Interviewer: The starting design is a 93-residue minibinder against a tetratricopeptide repeat protein from Actinomycetes.

The target is: LLGEDHPHTLTSRNNLAYTYQSAGDLERAVPLCEQTLTDSIRLLGEDHPHTLTSRNNLAYTYQSAGDLERAVPLFEQTLTDRQRVLGDDHPYTVKSRNNLAKAYESAGDLERAVPLFEQTLTDSARVLGKDHPTTRAVRDNLQQARSHLH

The binder is: LPKRPFWILPVPEMDGNSDPLDVARAFLTNQTIMAEDADSKEELERLYETAREIYEIFYPLVKKKYGEGSKAMRLLKRYYRDFLRAYREALRR

The predicted pose of the binder on its target:
């Protein structure tokens, strides 16, 4: 037994949750993400980078399950906290902005999604480079969101 | 309280755009490092079960993207074998 508080337990649980999410097994992924976030807050604190990633992954998993009511506030909280803790130029902050924009798009809120994708593309190109996989993904997301407006 | 575990590897973010081979490599590498550091047979057993689930789930995902005879499939198999080697060595301790 790894013991609930062992750091390898947190890493393994998150990796397994990610793995189940990748397979579409959200029934297994959600409880693991929830447990990982709860334990990460207790063991590492709310501002620790590992905790922020755990919150992002829970939000993403709720979004995959179609539960945007739970997903959006978690993405918003994660972006706000990453801006404060890591700064606007950190790659994880850029990724959080993209994730929130995708969540708004999924909720049909293109008025918020499109400007956020535009900001994310500008920041991603500056921070990561024009050809970075993240920047390409944001560009594709923005193009898709704009096509739905028209 | 200083914690040795803050050296644990960064956890990948879910964003929907990641290459399944890259994700599987990151996860199996993490499992390998944790197996090298494991303190108990119970921990090793859980690490093995997790690594097996990772491999079994990502195998068809990598195969779908790259093809069965691809270099990517050979790499995926190598990452799992590296984990198994670390696991077996840790069991001997």

How does it sit?

Designer: Every structure and binding effect here is predicted, not measured. A binder loop runs across the target's helices, with M14 against target Y18, Q21, N57 and Y60, and E13 forming a salt bridge with target R82. On binder helix 1, V23 and F27 meet target Y18, while Q31 hydrogen-bonds to target S12. Helix 2 covers target L16, T19, Y20, S22 and A23.

Interviewer: What does P12N+M14L do?

Designer: Predicted affinity is about the same, so the start remains the current lead. Both loop positions keep their contacts, including those with target Y18. Their hydrogen bonds come from the backbone, which may explain the tolerance for new side chains.

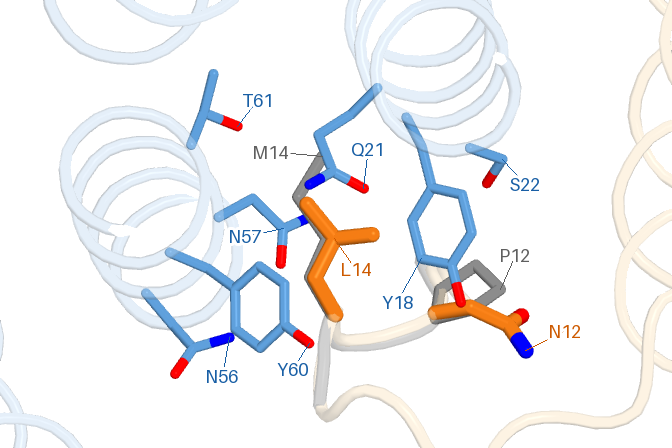
P12N+M14L near target Y18, N57 and Y60, with old side chains gray, new ones orange and target residues blue. In every panel, a dashed line is a polar contact in that particular model; only those that persist from model to model count as bonds in the text.

Interviewer: And V11M+E56R?

Designer: It ranks better and becomes the current lead. In the loop, the longer methionine keeps valine's contacts with target N14, H50 and T53 and also reaches T11. On helix 2, R56 lands near the like-charged target R28. That makes the methionine the likelier contributor, though neither mutation appears alone.

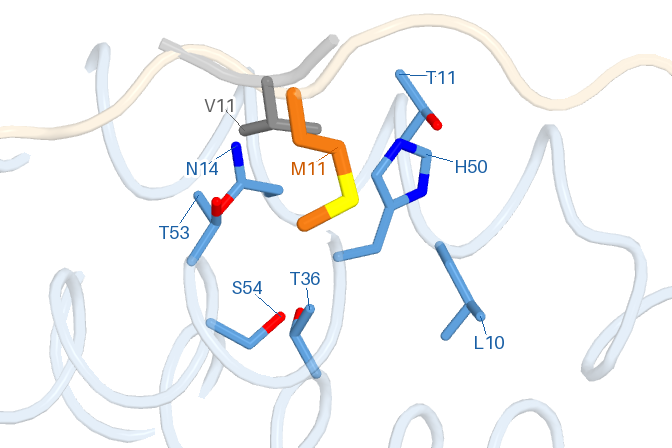
V11M among target T11, N14, H50 and T53.

Interviewer: How does W7R+L61Q fare?

Designer: Predicted affinity rises, and both mutations carry forward. Loop residue W7 has no lasting target contact, whereas R7 hydrogen-bonds through its backbone to target H8. On helix 2, glutamine replaces leucine's packing against target S22 with a hydrogen bond, a natural match for a hydroxyl. Either could be responsible.

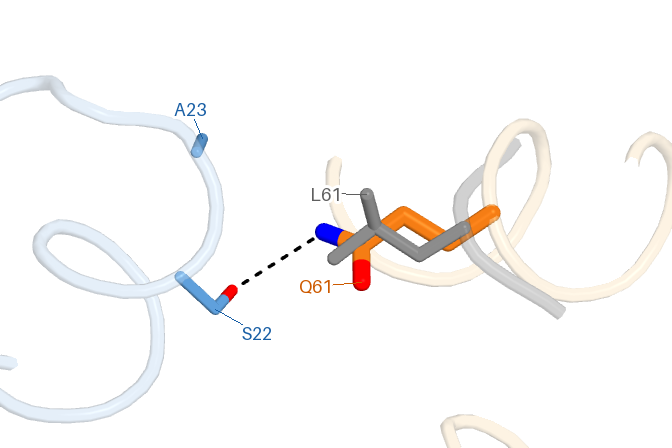
L61Q beside target S22 and A23.

Interviewer: What about L9Q+M14L?

Designer: This candidate ranks worse and is dropped. In the loop, Q9 keeps the backbone bond to target H50 but loses leucine's contact with target H8, and L14 no longer reaches target A17. Binder R7 also loses its bond to H8. Since M14L is tolerated in the earlier pairing, suspicion leans toward L9Q.

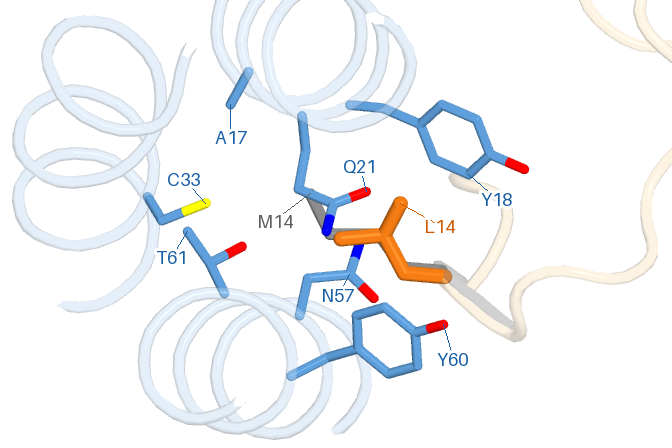
M14L among target A17, Y18, Q21 and Y60.

Interviewer: What happens with M11D+P12Y?

Designer: The ranking hardly moves, and the current lead stays. Aspartate gives up methionine's contacts with target L10 and N14 but hydrogen-bonds to target H50, perhaps an even trade. Binder Y12 keeps the backbone bonds while losing contact with target Y18.

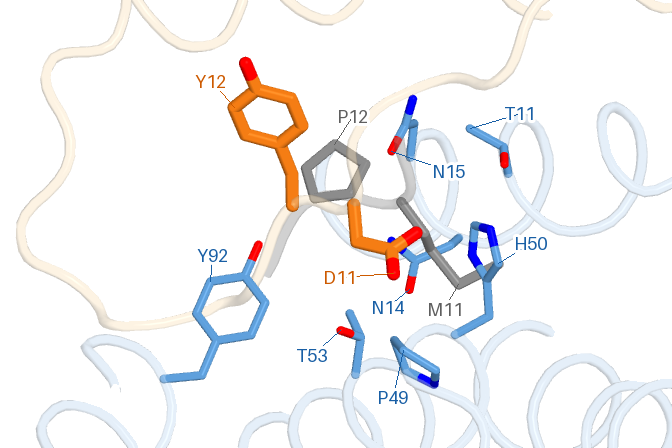
M11D+P12Y near target N14, H50 and T53.

Interviewer: And F27M+I54N?

Designer: Predicted binding is essentially unchanged, so neither is kept. On helix 1, methionine covers target N15 and Y18 as phenylalanine does, suggesting the ring is dispensable. On helix 2, N54 only grazes target T19, where isoleucine rests against it. New hydrogen bonds elsewhere may compensate.

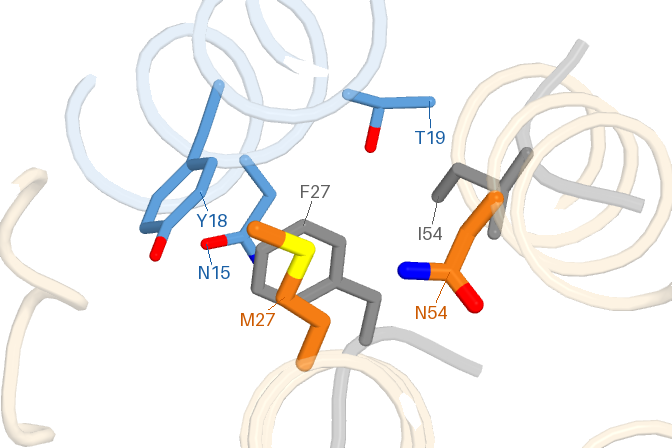
F27M+I54N beside target N15, Y18 and T19.

Interviewer: How about V23F+T50Y?

Designer: The pair is predicted to impair binding and is set aside. F23 on helix 1 still meets target Y18, and Y50 on helix 2 touches target S12 as well as L16. The larger rings might crowd the interface, but the contacts don't explain the decline.

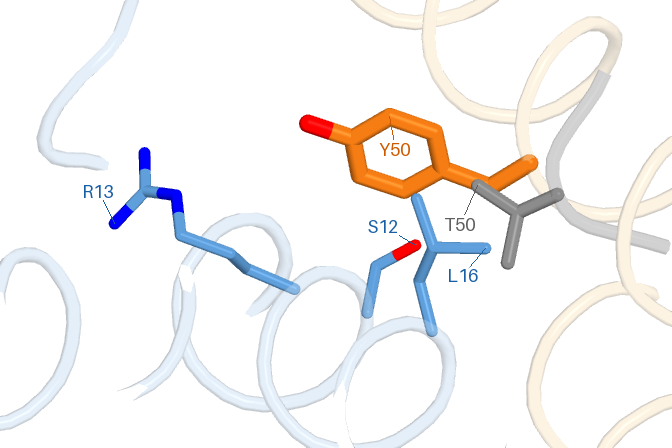
T50Y near target S12, R13 and L16.

Interviewer: What comes of P12I+V23A?

Designer: It ranks about level, leaving the current lead in place. Isoleucine preserves proline's backbone bonds to target N14 and N57. The small alanine nearly loses target Y18, but binder S18 gains a hydrogen bond to that tyrosine, possibly offsetting the loss.

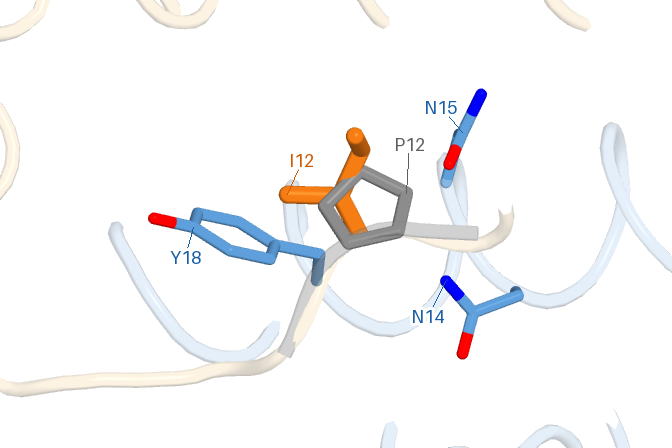
P12I beside target N14, N15 and Y18.

Interviewer: And V23N+I57M?

Designer: Predicted affinity holds steady, and neither carries forward. N23 makes little contact with target Y18, again suggesting valine is replaceable. On helix 2, methionine takes over isoleucine's contacts with target T19 and Y20. Binder E53 gains a salt bridge to target R28, while Q61 loses its bond to target S22.

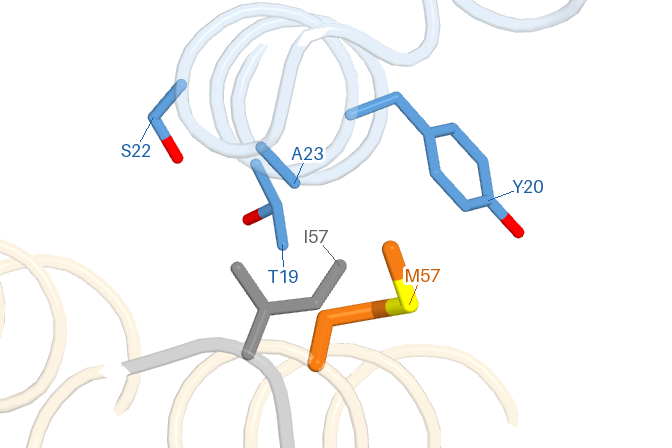
I57M near target T19, Y20 and A23.

Interviewer: Where does P12S+M14Q rank?

Designer: About even with the current lead, which stays. Serine keeps proline's contacts. Glutamine, similar in length to methionine, loses target A17 but retains the other neighbors and hydrogen-bonds to target T61. That site apparently accepts a flexible polar side chain.

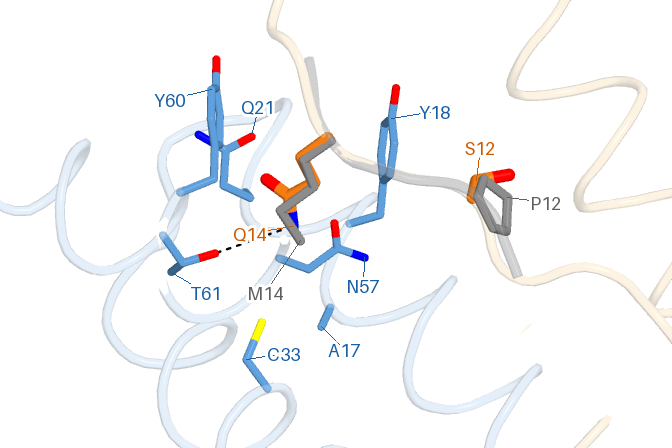
P12S+M14Q near target Y18, N57, Y60 and T61.

Interviewer: What does L47S+I54R do?

Designer: Predicted affinity falls sharply, and the candidate is discarded. In the current lead, these helix 2 residues skim target S12 and rest against target T19, respectively. The mutant cannot be placed reliably, so explanations are speculative: arginine may be too bulky where asparagine is tolerated, or serine may destabilize the binder's fold.

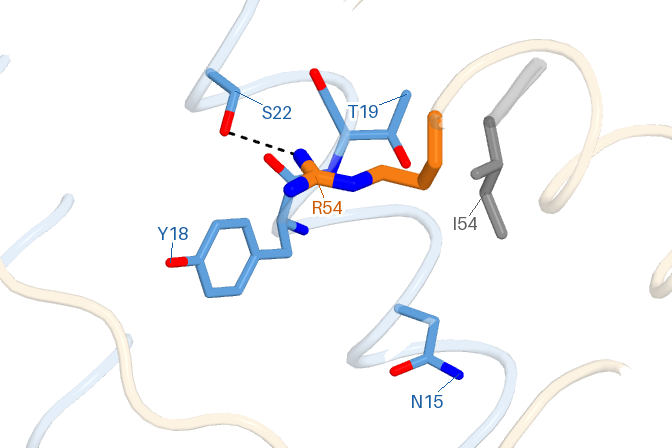
I54R with target N15, Y18, T19 and S22.

Interviewer: What about F6R+F27L?

Designer: It is predicted to boost binding and becomes the current lead. In the loop, arginine loses phenylalanine's contact with target P7, stays against H6 and H8, and adds a hydrogen bond to H8. Leucine still covers target N15 and Y18. Elsewhere, binder D15 gains a salt bridge to target K95, and Q31 a hydrogen bond to target N15. The added polar contacts may help, but neither mutation can take sole credit.

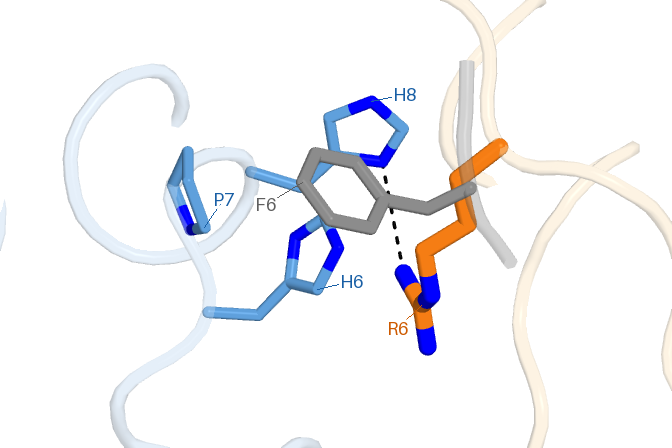
F6R beside target H6, P7 and H8.

Interviewer: How does D15I+E53N fare?

Designer: Predicted affinity is lower, so the current lead stands. In the loop, isoleucine touches target K95 but cannot pair with its charge as aspartate does, and binder E13 loses its bridge to that lysine too. On helix 2, the shorter N53 only brushes target L16. Lost charge pairing and looser packing are both plausible causes.

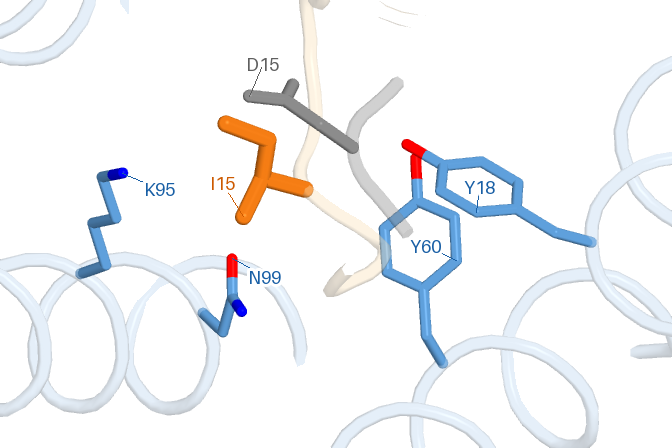
D15I near target Y60, K95 and N99.

Interviewer: And M14H+Q31T?

Designer: That pair is predicted to diminish binding and isn't kept. Histidine gains a hydrogen bond to target Q21 but loses target A17. Threonine seems too short for glutamine's bonds to target S12 and N15. The binder loop also loses E13's bridge to target K95 and G16's bond to target Y60, so the cost may be spread out.

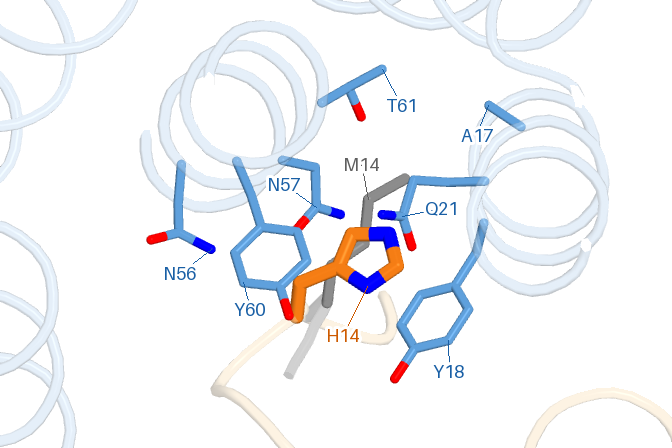
M14H among target A17, Y18, Q21 and Y60.

Interviewer: What happens with E13S+L27Y?

Designer: It ranks far worse and is dropped. Serine hydrogen-bonds to target N56 and R82 but forfeits glutamate's salt bridges to R82 and K95. Tyrosine keeps leucine's neighbors, yet binder P12 and V23 lose target Y18, as though the larger side chain disturbs the fit. Either effect could matter.

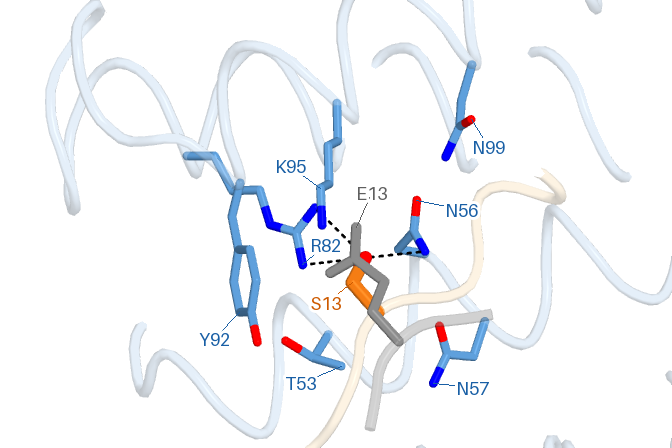
E13S near target N56, R82, Y92 and K95.

Interviewer: How about E13N+M14W?

Designer: Predicted affinity falls, so the current lead is unchanged. Asparagine likewise trades the salt bridges for hydrogen bonds to target N56 and R82. Tryptophan keeps methionine's contacts and reaches target C33. The missing charge is a likely cause, though tryptophan's bulk cannot be excluded.

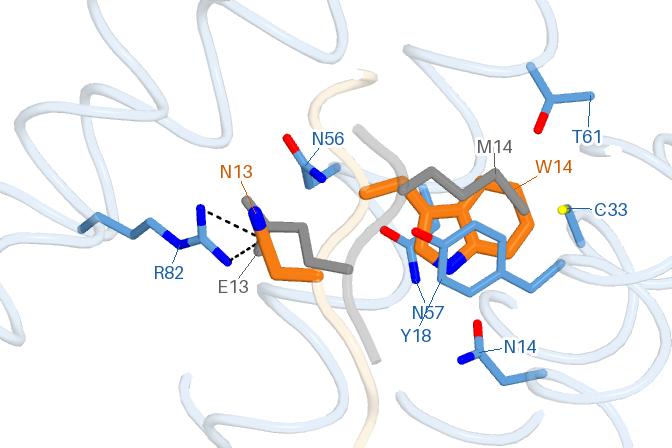
E13N+M14W near target Y18, C33, N56 and R82.

Interviewer: Which design is best overall?

Designer: The one carrying F6R+W7R+V11M+F27L+E56R+L61Q. Its predicted affinity is far higher than the start's, and its interface is modelled with confidence.

Its sequence is: LPKRPRRILPMPEMDGNSDPLDVARALLTNQTIMAEDADSKEELERLYETAREIYRIFYPQVKKKYGEGSKAMRLLKRYYRDFLRAYREALRR

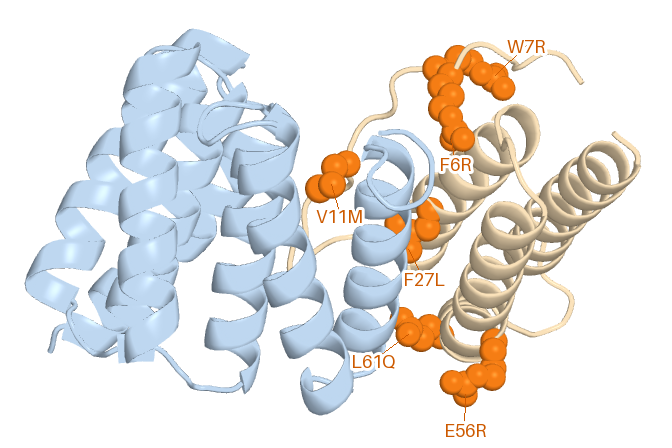
The final complex, with the target pale blue, the binder pale orange and side chains that differ from the start as orange spheres.

Interviewer: What does this target want from a binder?

Designer: The predictions favor a loop held by backbone hydrogen bonds to target H8, N14, H50, N57 and Y60, with acidic residues at binder positions 13 and 15 facing the basic patch of target R82 and K95. They favor arginines at binder 6 and 7 and leucine at 9 around target H8, and methionines at 11 and 14, although those two accept some alternatives and 12 is permissive.

On the helices, they favor glutamines at binder 31 and 61 for target S12, N15 and S22, a moderate hydrophobic side chain at 27 against target Y18, and nonpolar cover for target T19.

Because the mutations come in pairs, the cautions are inferences too: avoid neutralizing binder 13 or 15, shortening 31, putting rings at 14 or at 23 and 50 together, and combining serine at 47 with arginine at 54.